Designing a minibinder against a DUF4406 domain-containing protein

Target sequence: MNIYISGPIEGVDNYREKFERAKRIIEKGENKVINPAGLDLYGLTREQILNLDLVLLNLCDTIYMLKGWESSCGANREFGYALAKGMDIMFERDE

Starting binder: MKRISKEEVLRELRELRRRIKELIEELREEGDKFDISYYRFAKRLLEILEQIADIVESMSDDEVEKYRDAFEEIEELVDLFIEKAARRR

In silico complex, binder last:
């Protein structure tokens, strides 16, 4: 599977570690992963960054939703896109 | 319209990664002008390009063609970032 990681970033102190932990878990299953965390407004506009995220999501067949995604506008946008595209959807478990 | 090949996309991804690696070295050598945000973004972008290349390696030429617009958008955004990073100096 080609898996895109989606989850909350704003207001989450260790978000990079949470995305990276998820990436390591996913890679154990012989999956390929795109971890978009850390793509931020550095030399590109907000609209260009959001467009890049959707392009990356479009290269994947599966979206992996981190805990707390329900309260994140960005994660909900990506979830809605994934549903419309017919992607498989996975959710982070408690561990 | 010519169809893109897997080998062509992989070659373009290698070139984008090479240009980003050069930018990273240039950013590290800026001394007082060093901007950690551009450096961090460049390193992250390089990792993303490597992840994309891994995905493309598993594609057929037909699959690669389906994502033609995505690969073009990626190249455009990388070019824009490199240009903005250069002008910042």
């Amino acid at each position: 599977m080609n898996i895109y990681i989606s989850g909350p970033i704003e207001g989450v102190d260790n978000y990079r570690e949470k995305f990276e932990r998820a990436k390591r878990i996913i890679e154990k299953g012989e999956n390929k992963v795109i971890n978009p965390a850390g793509l931020d407004l550095y030399g590109l506009t907000r609209e260009q960054i959001l467009n890049l995220d959707l392009v990356l999501l479009n290269l994947c067949d599966t979206i992996y939703m981190l805990k707390g995604w329900e309260s994140s506008c960005g994660a909900n946008r990506e979830f809605g896109y994934a549903l419309a595209k017919g992607m498989d959807i996975m959710f982070e478990r408690d561990e | 319209m010519k169809r893109i090949s897997k080998e062509e996309v992989l070659r373009e991804l290698r070139e984008l990664r090479r240009r980003i690696k050069e930018l990273i070295e240039e950013l590290r050598e800026e001394g007082d002008k060093f901007d950690i945000s551009y450096y961090r973004f460049a390193k992250r972008l390089l990792e993303i390009l490597e992840q994309i290349a891994d995905i493309v390696e598993s594609m057929s030429d037909d699959e690669v063609e389906k994502y033609r617009d995505a690969f073009e958008e990626i190249e455009e955004l990388v070019d824009l970032f490199i240009e903005k990073a250069a002008r910042r100096r």

All structures and binding effects described here are predicted by computation, and none is measured in a laboratory.

What happens when the binder takes Ile52 to Ala, Tyr67 to Glu and Asp79 to Arg? Ile52, in helix 2, rests against target Leu56 and Leu59. In helix 3, Tyr67 also meets target Leu59, while Asp79 has no regular partner.

Result: The modelled interface deteriorates sharply, leaving no reliable placement for the binder. Stripping cover from the target's leucines is a plausible cause.

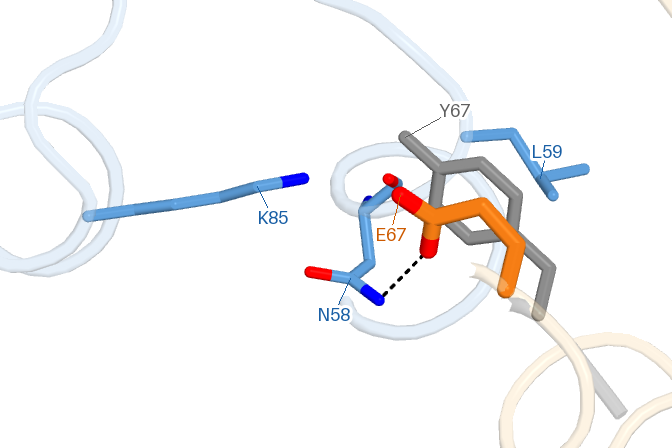
Tyr67 to Glu near target Asn58 and Leu59, with the old side chain gray, the new one orange and target residues blue. Here and below, any dashes link polar atoms that lie close in one sampled model; the text goes by what most predictions agree on, which may be fewer bonds.

What about Gln51 to Glu with Ile52 to Ala? Beside the leucine contacts of Ile52, Gln51 touches target Ile34 and hydrogen bonds to the backbone of target Asn35.

Result: A large predicted loss, again without a dependable pose. Suspicion falls on the shared alanine swap, though neither candidate isolates it.

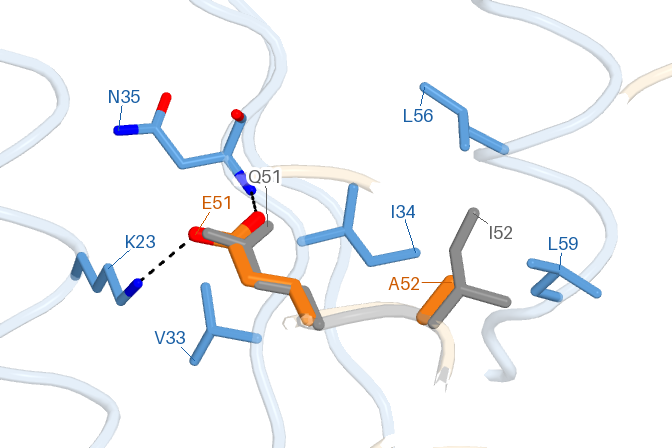
Gln51 to Glu and Ile52 to Ala near target Ile34, Asn35, Leu56 and Leu59.

How do Ser37 to Asp, Phe41 to Lys and Gln51 to Glu fare in helix 2? Ser37 touches target Tyr42, Phe41 lies among target Leu39, Asp40, Tyr42, Leu44 and Ile49, and Gln51 meets target Ile34 and Asn35.

Result: The candidate ranks better and becomes the working design. Asp37 hydrogen bonds to target Tyr42, Lys41 forms a salt bridge with target Asp40, and Glu51 adds one with target Lys23. These polar pairings may help, but no single swap can be credited.

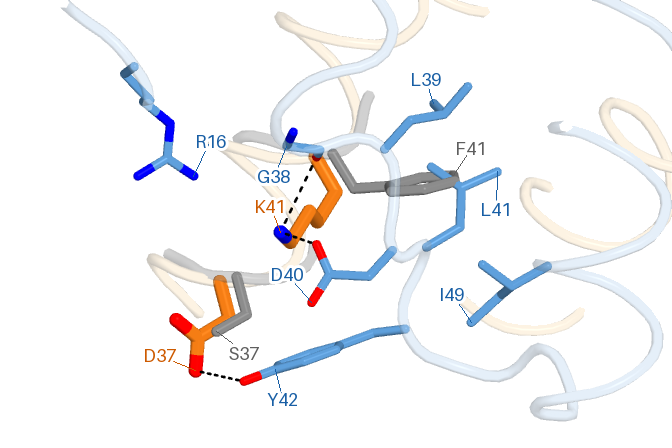
Phe41 to Lys and Ser37 to Asp near target Asp40 and Tyr42.

What does Ile55 to Val do? This helix 2 isoleucine sits against target Asn2, Lys32 and Ile34.

Result: The modelled interface deteriorates. Valine, one carbon smaller, no longer touches target Lys32, suggesting that reach matters here.

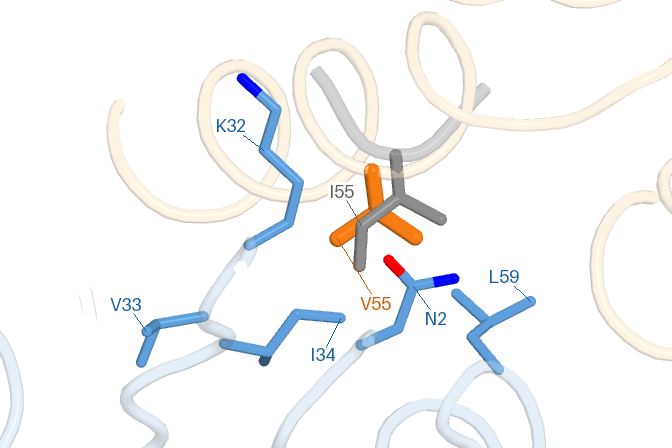
Ile55 to Val near target Asn2, Lys32 and Ile34.

What follows from Asp37 to Lys, Ile74 to Met and Leu77 to Val? Asp37 bonds to target Tyr42. In helix 3, Ile74 meets target Val55, and Leu77 meets target Leu44, Gln48 and Leu52.

Result: The candidate ranks far worse, and its position on the target is uncertain. The charge reversal or either reshaped hydrophobic side chain could be responsible.

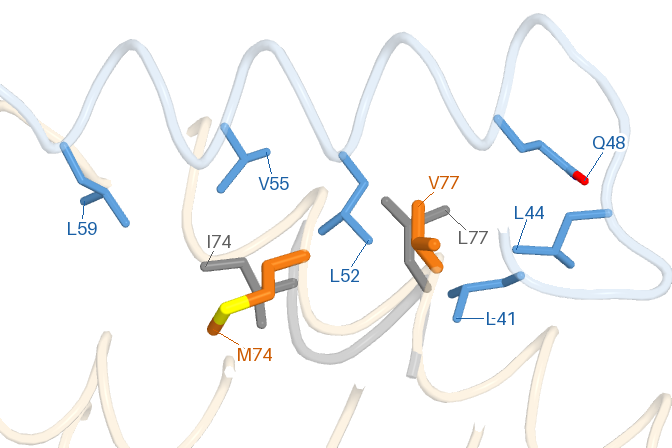
Leu77 to Val and Ile74 to Met near target Gln48, Leu52 and Val55.

What about Lys41 to Phe, the starting residue? The lysine pairs with target Asp40 and bonds to the backbone of target Gly38, close to the positive charge of target Arg16.

Result: The ranking is essentially unchanged, so Lys41 stays. Phenylalanine contacts target Leu39, Leu41, Leu44 and Ile49, apparently trading polar contacts for hydrophobic ones of similar worth.

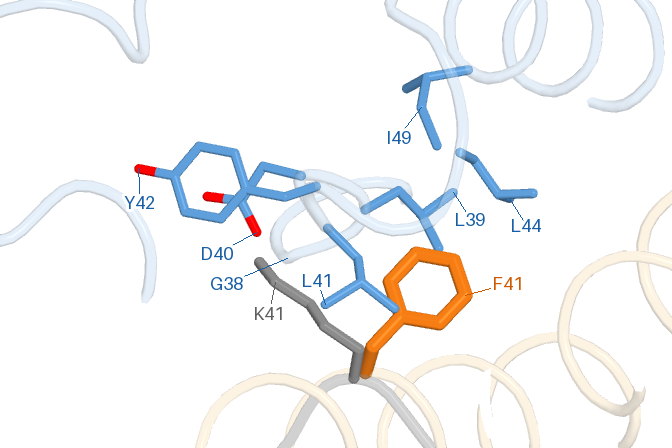
Lys41 to Phe near target Leu39, Asp40, Leu41 and Leu44.

How does helix 3 respond to Glu73 to Asp and Phe81 to Leu? Glu73 leans on target Val55, and Phe81 on target Leu41.

Result: The predicted loss is large, and no trustworthy pose emerges. Both replacements are smaller and may fall short of their partners.

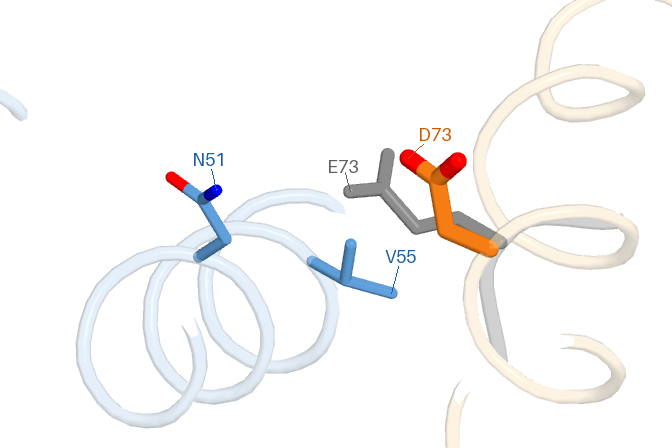
Glu73 to Asp near target Asn51 and Val55.

And Phe71 to Leu, Leu77 to Pro and Leu80 to Phe in the same helix? Phe71 touches target Leu59, Leu77 touches target Leu44, Gln48 and Leu52, and Leu80 shares target Leu44.

Result: This ranks far worse, with no settled placement. Proline is a natural suspect because it breaks helical hydrogen bonding, although the other swaps may contribute.

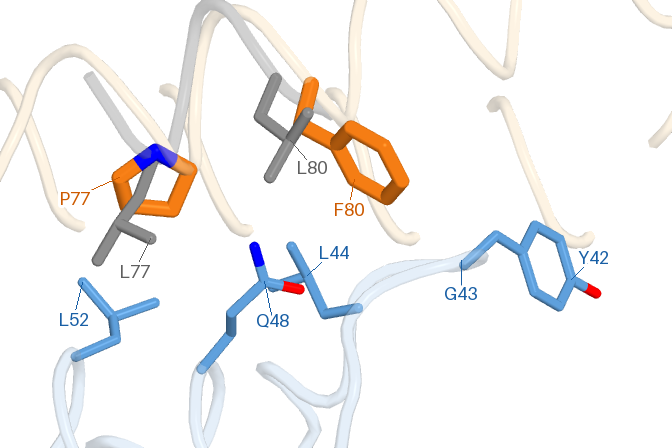
Leu77 to Pro and Leu80 to Phe near target Leu44, Gln48 and Leu52.

What does Leu80 to Val do alone? The leucine lies against target Leu44.

Result: A predicted loss. Valine keeps that partner, so the contacts do not explain it, though valine's lower preference for helices might.

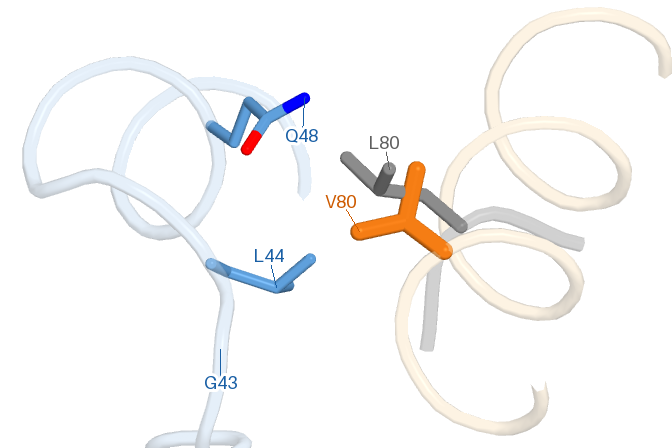
Leu80 to Val near target Leu44.

What comes of Ile52 to Phe with Tyr67 to Leu? Both old residues touch target Leu59, and Ile52 also reaches target Leu56.

Result: The modelled interface deteriorates severely, and the binder cannot be placed reliably. The ring may crowd position 52, or leucine may cover less than tyrosine does.

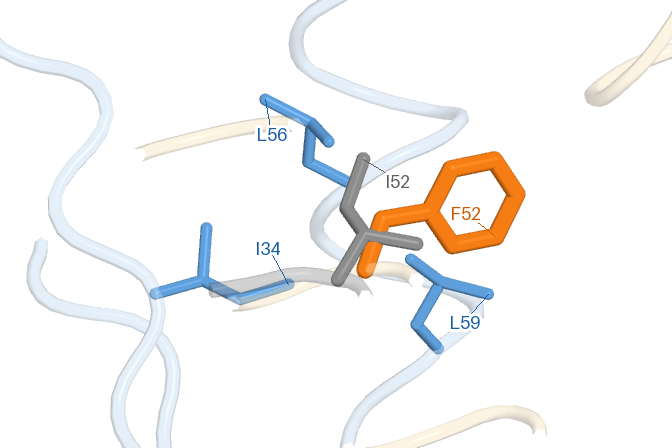
Ile52 to Phe near target Leu56 and Leu59.

How about Glu12 to Ala and Lys41 to Arg? Glu12, in helix 1, makes no lasting target contact, while Lys41 engages target Gly38 and Asp40.

Result: The modelled interface improves, and both swaps enter the working design. Arg41 keeps the salt bridge to target Asp40, bonds to that residue's backbone and touches target Leu41. Ala12 gains no partner, so arginine's broad hydrogen-bonding tip is the likelier explanation, though it is not tested alone.

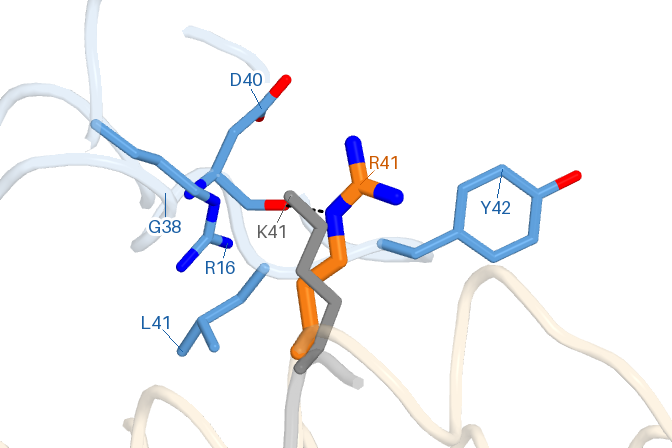
Lys41 to Arg near target Gly38, Asp40 and Leu41.

What happens with Lys6 to Glu, Ile52 to Ala and Asp54 to Ser? Lys6, in helix 1, has no consistent partner, Ile52 covers target Leu56 and Leu59, and Asp54 grazes target Lys32.

Result: The candidate ranks worse. Ser54 hydrogen bonds to target Lys32, but Ala52 only brushes target Leu59. Lost hydrophobic packing is the probable cost.

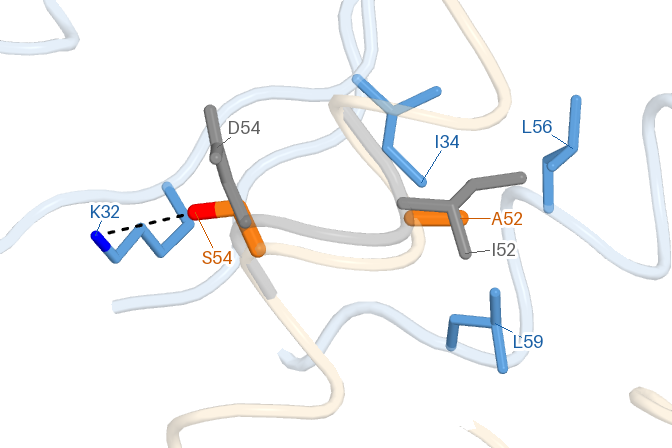
Ile52 to Ala and Asp54 to Ser near target Lys32, Leu56 and Leu59.

What does Phe81 to Trp change? The helix 3 phenylalanine contacts target Leu41.

Result: A predicted gain, and Trp81 joins the working design. It spans target Leu41 and Leu44 and hydrogen bonds to the backbone of target Tyr42, while binder Lys84 also reaches target Leu44. The larger ring and its NH donor seem to suit a hydrophobic patch edged by exposed backbone.

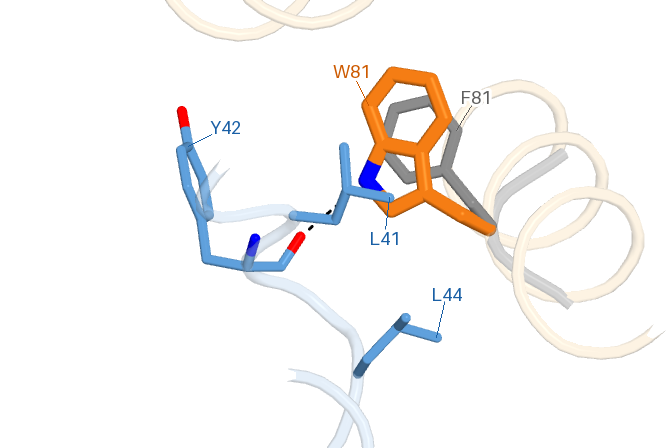
Phe81 to Trp near target Leu41, Tyr42 and Leu44.

How does Tyr38 to Phe fare? This helix 2 tyrosine rests on target Tyr42.

Result: It ranks worse. Phe38 holds no steady contact, and binder Lys84 trades target Leu44 for a backbone bond to target Gly43. The hydroxyl may help position this end of the interface.

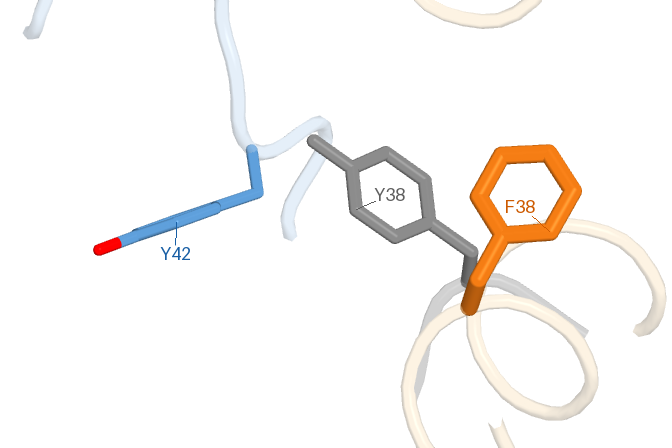
Tyr38 to Phe near target Tyr42.

What about Asp54 to Ser by itself? The helix 2 aspartate only skims target Lys32.

Result: There is no appreciable predicted change, and Asp54 stays. Serine's hydrogen bond to target Lys32 seems to add little. This strengthens the case that Ile52 to Ala drives the earlier loss involving Ser54.

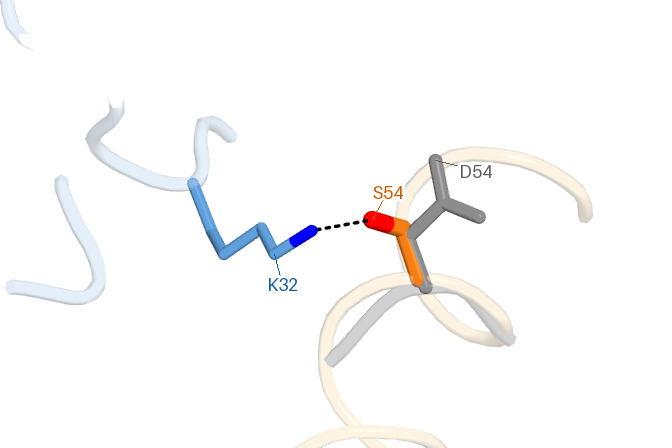
Asp54 to Ser near target Lys32.

What do Lys2 to His, Tyr38 to Phe and Ala42 to Gly do together? Tyr38 meets target Tyr42, while Lys2, in a loop, and Ala42, in helix 2, lack regular partners.

Result: The modelled interface deteriorates. Phe38 keeps its contact this time, but binder Leu45 loses target Leu39 and binder Lys84 loses target Leu44. The missing hydroxyl may be enough, and glycine could also loosen the helix.

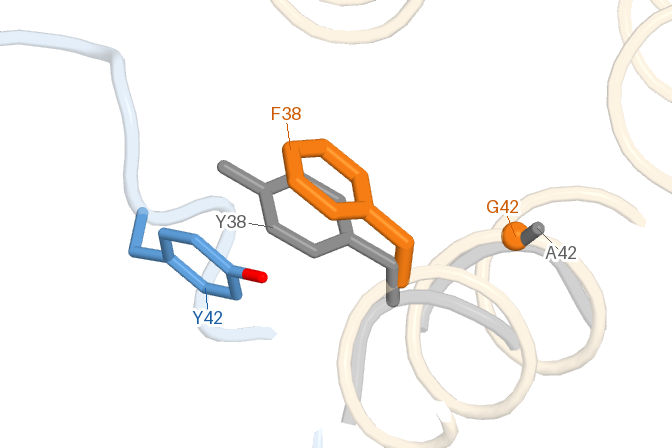
Tyr38 to Phe and Ala42 to Gly, shown with target Tyr42.

What follows from Ile52 to Met and Leu77 to Gln? Ile52 touches target Leu56 and Leu59, and Leu77 touches target Gln48 and Leu52.

Result: A large predicted loss. Met52 keeps both partners, but Gln77 loses target Leu52 and binder Leu80 loses target Leu44. That points toward polar glutamine disturbing a hydrophobic patch, without clearing methionine.

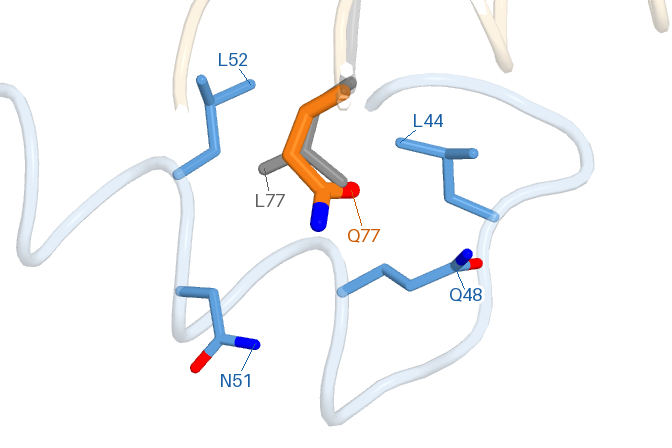
Leu77 to Gln near target Leu44, Gln48 and Leu52.

The best design overall carries Glu12 to Ala, Ser37 to Asp, Phe41 to Arg, Gln51 to Glu and Phe81 to Trp. It ranks far better than the start, with a confidently modelled interface.

Final binder: MKRISKEEVLRALRELRRRIKELIEELREEGDKFDIDYYRRAKRLLEILEEIADIVESMSDDEVEKYRDAFEEIEELVDLWIEKAARRR

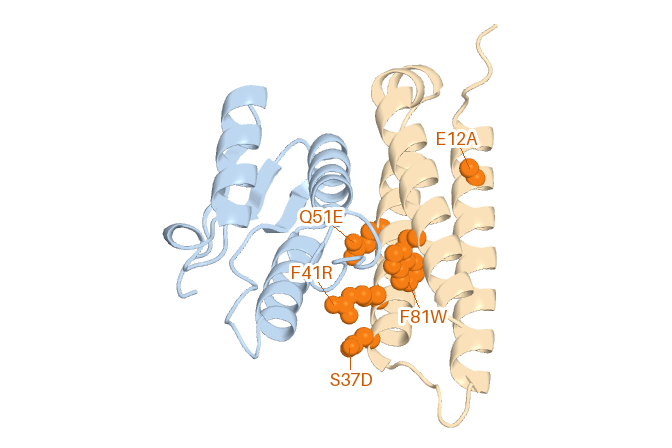
The final complex, with the target pale blue, the binder pale orange and side chains that differ from the start as orange spheres.

For this target, the predictions favor a hydrophobic face on binder helices 2 and 3. Binder Leu45 and Ile48 cover target Leu39, binder Ile52, Tyr67 and Phe71 gather around target Leu59, and binder Ile74 and Leu77 meet target Val55 and Leu52, respectively. Single swaps favor isoleucine over valine at binder position 55, leucine over valine at 80, and tyrosine at 38 and tryptophan at 81 over phenylalanine.

Around that face, the favored design pairs Arg41 with target Asp40 and Glu51 with target Lys23, while its Arg44 bonds to the target backbone at Asn35 and Ala37. The predictions discourage shrinking or reshaping Ile52 and putting valine, proline or glutamine at binder position 77, although that evidence comes entirely from combined swaps. Polar contacts look most useful when they leave the hydrophobic packing intact.